Student: The target is a MoaD/ThiS family protein from Neiella.

Its sequence is: MIQIQTAQSLPIKFKLGATLLDDPAPHESLAKKQELLAQQFPQLRFTHIYESDAVIESGTKVYPILVPPPKVNG

The starting minibinder is: SQEERDLEDLRMFLSFTAFFRQLGNEVAALRRAGAEGSPELKRLERQYRHFRADLREFSRYMDEVIERRAREAQ

Predicted complex (target, then binder):
Amino acid sequence: MIQIQTAQSLPIKFKLGATLLDDPAPHESLAKKQELLAQQFPQLRFTHIYESDAVIESGTKVYPILVPPPKVNG
Amino acid sequence: SQEERDLEDLRMFLSFTAFFRQLGNEVAALRRAGAEGSPELKRLERQYRHFRADLREFSRYMDEVIERRAREAQ
């Protein structure tokens, strides 16, 4: 019997470059979370967050957000 | 103002385009290094395809911005 613990119950973070962002809406869809983050970070307006890209690190589900790095923070 | 937003969108779009080229170069580099089939290459290729799809959508948005500004200039 194999139980794969899905990440639905894990805390969620979003990695924007080197910065970890909090989940803006813990009970909303991934699309709604992205929409809310884009209000604060305009570079996210055209960056979809994909479930298949998530990584589980130390009990936290981390979604990488792939955007151009700032020049200084490569 | 809308003009300032349009300019920010254009700068962001150009930055995304440059980053897309960089991602393609990184995929090619891993393939030349013999990483075919590795988890690292598979992950990067997935991220590349996701970013390409996002950039296509962004490009369509920018086409609409350019079209709108052309109409408003008449």
């Amino acid at each position: 019997m194999i139980q794969i613990q899905t990440a639905q119950s894990l805390p969620i973070k979003f990695k924007l470059g080197a910065t970890l962002l909090d989940d803006p809406a813990p009970h909303e869809s991934l699309a709604k979370k992205q929409e809310l983050l884009a209000q604060q970070f305009p570079q996210l307006r055209f960056t979809h967050i994909y479930e298949s890209d998530a990584v589980i690190e130390s009990g936290t589900k981390v979604y990488p957000i792939l955007v151009p790095p700032p020049k200084v923070n490569g | 103002s809308q003009e300032e937003r349009d300019l920010e969108d254009l700068r962001m779009f150009l930055s995304f385009t440059a980053f897309f080229r960089q991602l393609g170069n990184e995929v090619a580099a891993l393939r030349r290094a013999g990483a075919e089939g590795s988890p690292e290459l598979k992950r990067l290729e997935r991220q590349y395809r996701h970013f390409r799809a996002d950039l296509r959508e962004f490009s369509r948005y920018m086409d609409e911005v350019i079209e709108r500004r052309a109409r408003e200039a008449q």

All structures and binding outcomes here are computed predictions, not measurements.

What happens with Phe51Trp and Phe58His in the binder?

Tutor: Both sit on the binder's second helix, Phe51 against target Leu66 and Phe58 against target Phe46. Predicted affinity falls sharply. The variant has no reliable placement on the target, so its contacts are unknown. Tryptophan may be too bulky, or histidine too polar to cover Phe46.

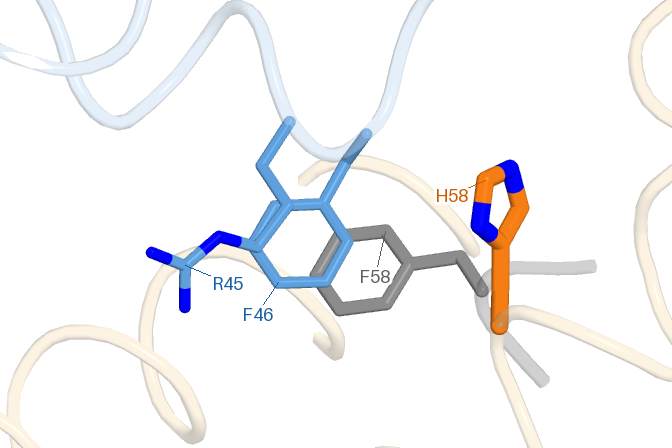
Phe58His beside target Arg45 and Phe46, with the old side chain gray, the new one orange and target residues blue. These views use one predicted model apiece and draw its polar contacts as dashes; the text goes by what most predictions agree on, which may be fewer bonds.

Student: What about Ser15Val with His50Asp?

Tutor: Ser15, on the first helix, touches target Pro68, while His50 lies against target Tyr50 and hydrogen-bonds to target Asp53. This variant is expected to be a much weaker binder than the start. Val15 and Asp50 keep the packing, but Asp50 puts a negative charge near Asp53, and binder Asp54 loses some contact with target His48 and Tyr50. Repulsion replacing a hydrogen bond is the likely problem.

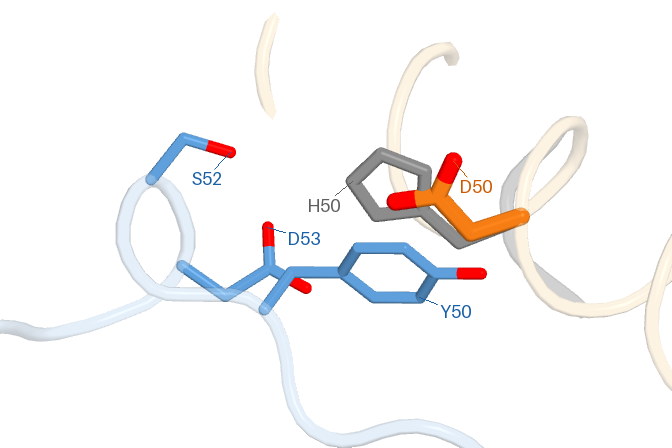
His50Asp with target Tyr50, Ser52 and Asp53.

Student: And Asp9Ser with Glu57Ser?

Tutor: Asp9 forms a salt bridge with target Arg45, and Glu57 grazes target His48. The pair is expected to reduce affinity. Ser9 hardly reaches Arg45, Ser57 has no lasting contact, and binder Asp54 loses a hydrogen bond to His48. The missing charge pair probably contributes.

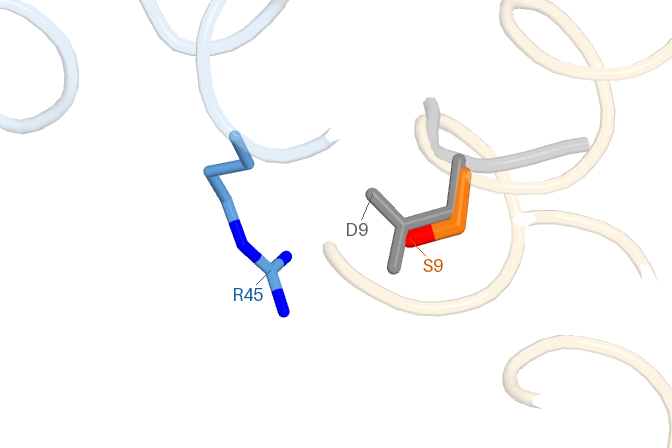
Asp9Ser beside target Arg45.

Student: How do Ser15Asp, Gln47Arg and Tyr61His fare?

Tutor: The original residues touch target Pro68, Leu66 and Phe46, respectively. Predicted affinity is about the same, so the start remains the best design so far. Each replacement keeps its partner, and Arg47 also reaches target Pro64. These positions seem to allow some variety.

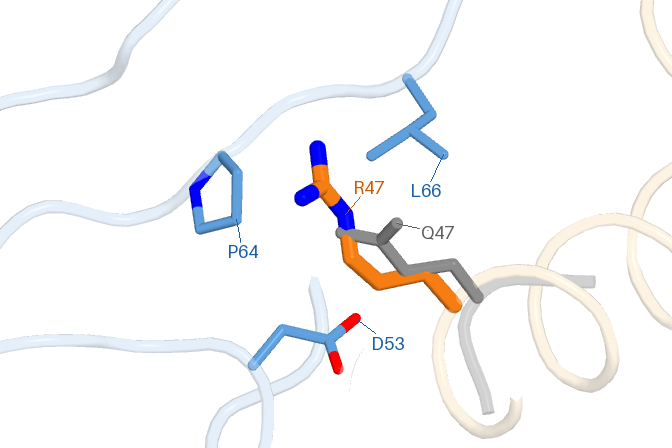
Gln47Arg with target Asp53, Pro64 and Leu66.

Student: What do Ser15Glu, Ser59Ala and Glu64Arg do?

Tutor: Of these, only Ser15 has a steady contact, with target Pro68. Predicted affinity hardly moves, and the changes are not kept. Glu15 skims target Pro68 and Lys71, and binder Leu23 now meets target Leu66. Ala59 and Arg64 have no steady partner, which may explain their apparent lack of effect.

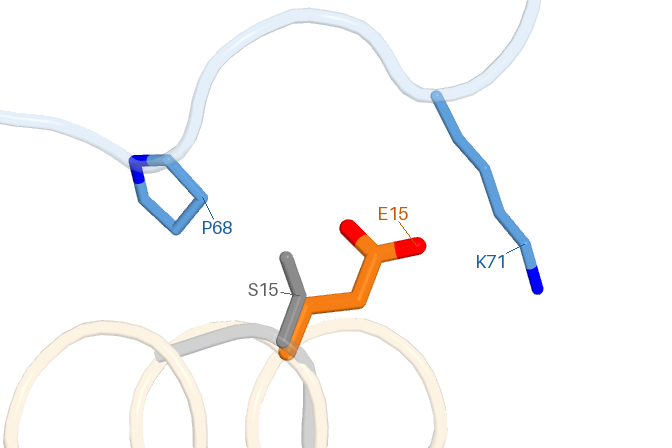
Ser15Glu near target Pro68 and Lys71.

Student: Suppose the changes are Met12Leu, Phe16Leu and Arg46Ala?

Tutor: Met12 rests on target Pro42 and Gln43, Phe16 on Pro68, and Arg46 on Ser52. The combination is predicted to destabilize the complex greatly. Leu12 keeps only Gln43, Leu16 still meets Pro68, and Ala46 loses contact, as does binder Ser15. The shorter side chains probably cover too little surface, though their effects cannot be separated.

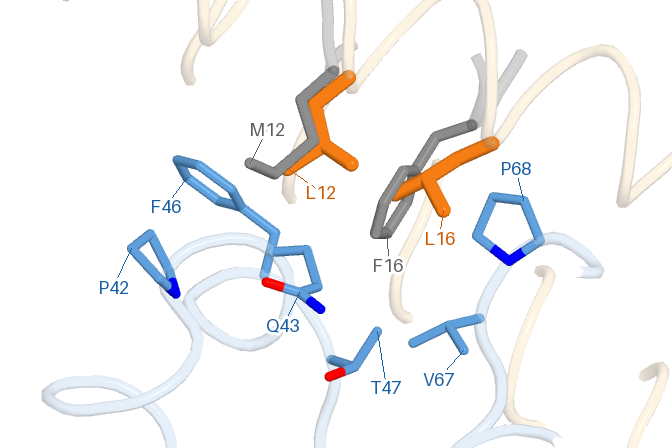
Phe16Leu and Met12Leu with target Pro42, Gln43, Phe46 and Pro68.

Student: What comes of Phe16Trp, Ala53Ile and Asp54Ser?

Tutor: Phe16 touches target Pro68, and Ala53 grazes target Tyr50. Asp54 lies against target Thr47 and His48 and hydrogen-bonds to His48 and Tyr50. Predicted affinity rises, making this the best design so far, and all three changes carry forward.

Trp16 spans target Phe46, Thr47 and Pro68, Ile53 makes only light contact, and Ser54 hydrogen-bonds to the backbone of Phe46. Binder Glu57 takes over hydrogen bonding to His48, and binder Phe51 reaches Pro68. The larger ring and the rearranged hydrogen bonds may both help.

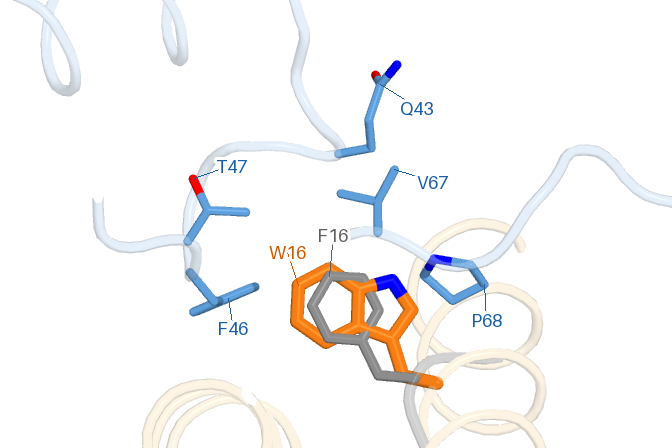
Phe16Trp among target Gln43, Phe46, Thr47, Val67 and Pro68.

Student: On that design, what about Asp9Leu, Leu23Met and Phe58Arg?

Tutor: Asp9 pairs with target Arg45, Leu23 brushes target Leu66, and Phe58 covers target Phe46. Predicted affinity falls steeply, and no trustworthy complex emerges. Leucine cannot form the salt bridge, and arginine would bring positive charge to a nonpolar contact near Arg45, so either could be responsible.

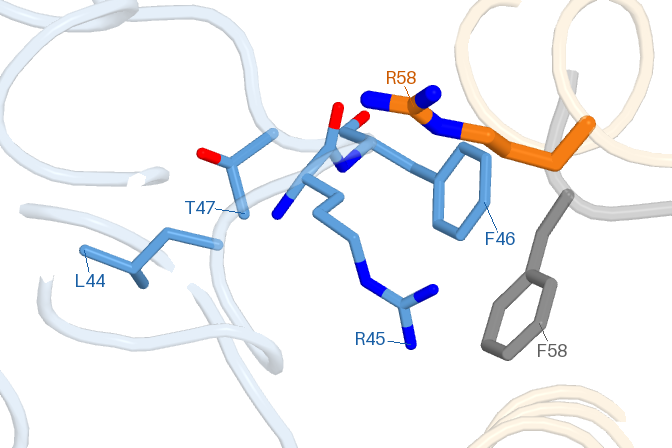
Phe58Arg, overlaid on the earlier design's pose, with target Leu44, Arg45, Phe46 and Thr47.

Student: And Asp9Asn, Ser15Leu and Phe19Ser?

Tutor: Asp9 has its salt bridge, Ser15 only just reaches target Pro68, and Phe19 lies along target Leu66, Val67, Pro68 and Pro69. A far weaker binder is expected. Its position is too uncertain to read contacts from, but removing both a charge and a broad hydrophobic contact is a plausible cause.

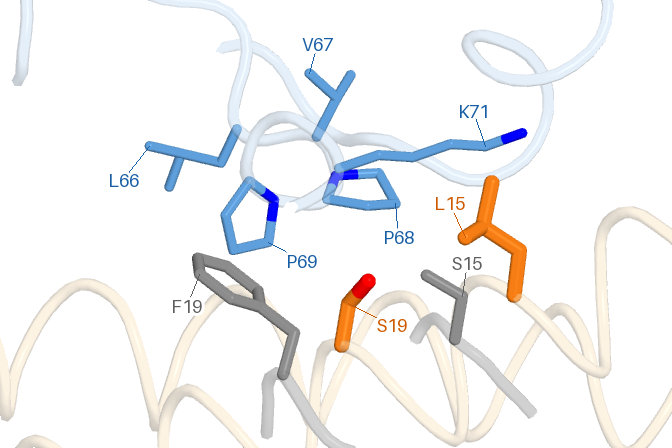
Phe19Ser and Ser15Leu with target Leu66 through Pro69 and Lys71.

Student: What does Trp16Gly with Gln47Tyr give?

Tutor: Trp16 contacts target Phe46, Thr47 and Pro68, and Gln47 contacts target Leu66. The pair is expected to reduce affinity greatly, with no dependable binding arrangement. Glycine removes the whole ring and tends to loosen helices, making it the likelier cause, although Tyr47 may contribute.

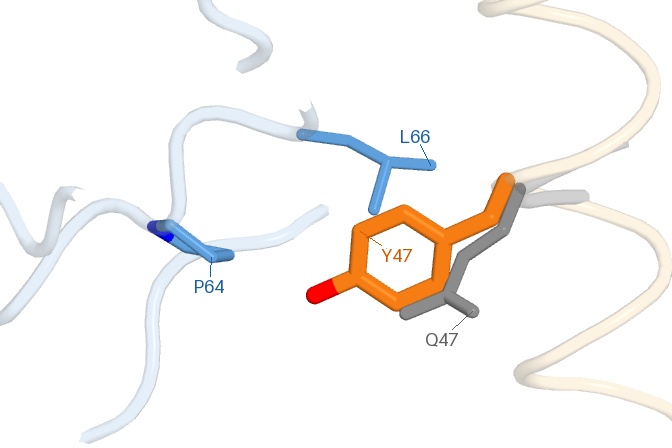
Gln47Tyr, overlaid on the earlier design's pose, beside target Pro64 and Leu66.

Student: How about Arg11Ser and Glu57Pro?

Tutor: Arg11 has no regular partner on the target, whereas Glu57 touches and hydrogen-bonds to target His48. Predicted affinity falls a long way. Ser11 stays unengaged, and Pro57 merely grazes target Phe46. Binder Phe19 loses target Leu66 and Val67, and binder His50 loses its bond to target Asp53. Proline cannot replace the hydrogen bond to His48 and probably distorts the helix.

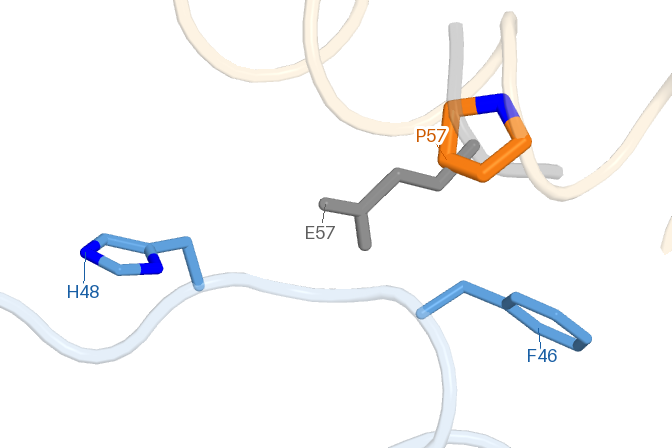
Glu57Pro with target Phe46 and His48.

Student: What if Glu57Pro comes with Trp16Tyr?

Tutor: Again Glu57 starts on target His48, and Trp16 on target Phe46, Thr47 and Pro68. This is predicted to destabilize the complex severely. Tyr16 touches target Val67 and Pro68 and hydrogen-bonds to the backbone of Gln43, but Pro57 gives up His48. Since both variants share the proline, it is the main suspect.

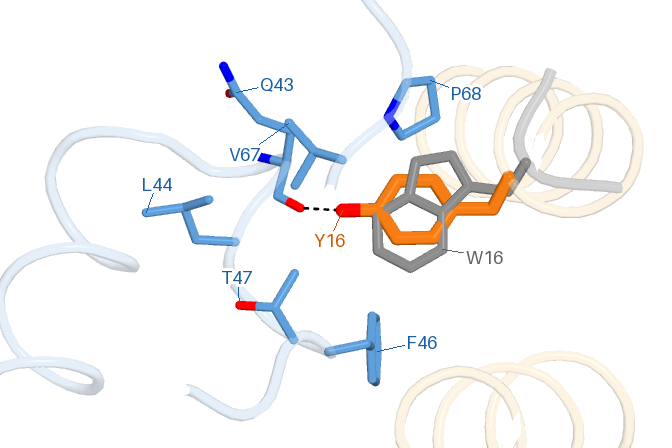
Trp16Tyr with target Gln43, Phe46, Thr47, Val67 and Pro68.

Student: What happens with Phe51Gln and Ser54Phe?

Tutor: Phe51 sits against target Leu66 and Pro68, and Ser54 bonds to the backbone of target Phe46. The variant is expected to be a much weaker binder and cannot be placed with confidence. Phenylalanine lacks serine's hydroxyl and may crowd the target backbone, while glutamine's share is unclear.

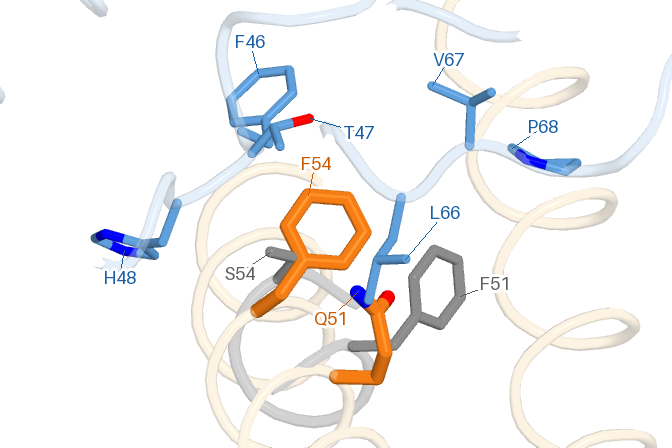
Ser54Phe and Phe51Gln with target Phe46 through His48 and Leu66 through Pro68.

Student: And Met12Glu with Phe51Ala?

Tutor: Met12 touches target Gln43, and Phe51 target Leu66 and Pro68. The pair is expected to enhance affinity, and both changes join the best design so far. Glu12 keeps Gln43 and adds a salt bridge to target Arg45, alongside binder Asp9. Ala51 scarcely meets Leu66, but binder Trp16 trades target Phe46 and Thr47 for Val67, and binder Ser15 regains Pro68. The added charge pair plausibly helps, as may the repacking, and a large residue at binder position 51 appears unnecessary here.

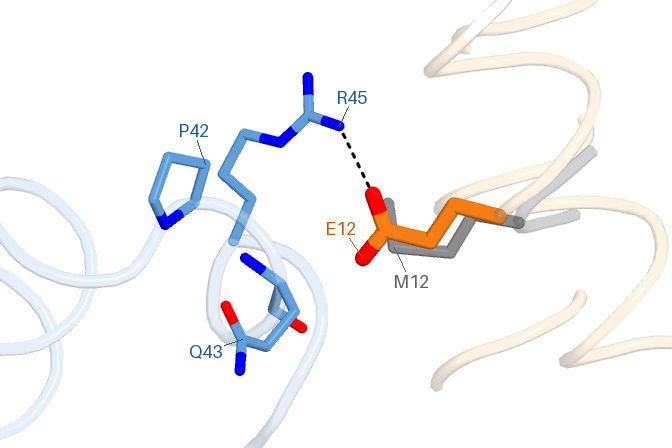
Met12Glu beside target Pro42, Gln43 and Arg45.

Student: From there, what do Asp9Tyr and Gln47Asn do?

Tutor: Asp9 pairs with target Arg45, and Gln47 rests on target Leu66. Predicted affinity falls sharply. Asn47 keeps Leu66, but Tyr9 only brushes target Pro42, Arg45 and Phe46, and binder Glu12 loses its salt bridge too. Leaving Arg45 without its acidic partners is the likely cost.

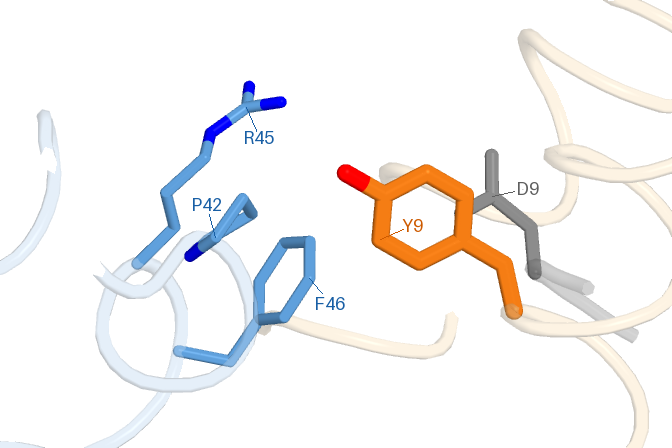
Asp9Tyr with target Pro42, Arg45 and Phe46.

Student: What about Asp9Ser with Phe19Tyr?

Tutor: Asp9 holds target Arg45, and Phe19 covers target Leu66 through Pro69. These changes are expected to reduce affinity greatly. Tyr19 keeps the same partners, while Ser9 makes a hydrogen bond to Arg45 in place of the salt bridge. Losing the charge fits the other variants at position 9, though tyrosine's hydroxyl could also carry a cost.

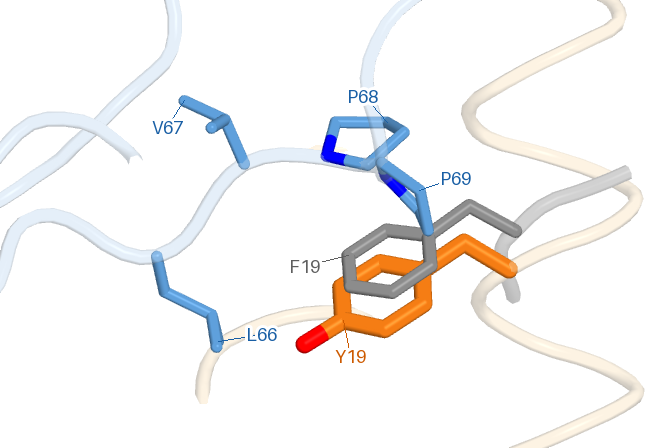
Phe19Tyr along target Leu66, Val67, Pro68 and Pro69.

Student: Which design is best overall?

Tutor: The one carrying Met12Glu, Phe16Trp, Phe51Ala, Ala53Ile and Asp54Ser. It is expected to be a far stronger binder than the start, and its interface is predicted with confidence.

Its sequence is: SQEERDLEDLREFLSWTAFFRQLGNEVAALRRAGAEGSPELKRLERQYRHARISLREFSRYMDEVIERRAREAQ

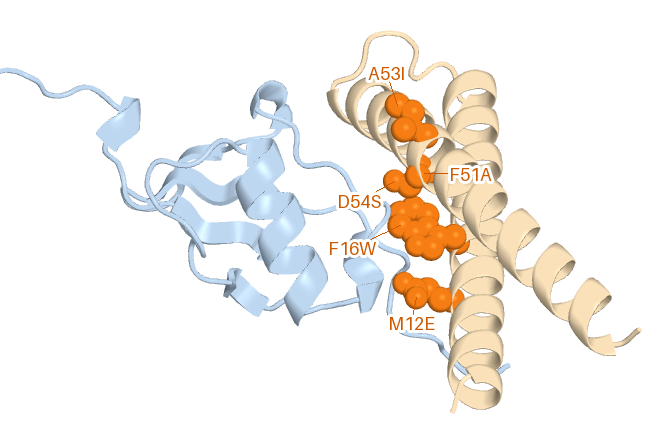
The final complex, with the target pale blue, the binder pale orange and side chains that differ from the start as orange spheres.

Student: So what does this target want from a binder?

Tutor: Because the changes come in groups, individual roles are inferences. The predictions favor acidic residues at binder positions 9 and 12, facing target Arg45, and every variant that replaces Asp9 has lower predicted affinity. They favor aromatic rings over the nonpolar surfaces, with Trp16 and Phe19 along the target's Leu66 to Pro69 loop, and Phe58 and Tyr61 on target Phe46.

They also favor a small hydrogen-bonding residue, Ser54, at the backbone of Phe46, with Glu57 on target His48 and His50 against target Tyr50. Binder positions 15, 47 and 61 accept some substitutions, and position 51 can be small.

The predictions argue against placing an acid near target Asp53, which pairs with binder Arg46 in the final design. They likewise disfavor stripping the rings from binder positions 16 or 19, histidine or arginine at 58, a bulky side chain at 54, and proline within the helix at 57.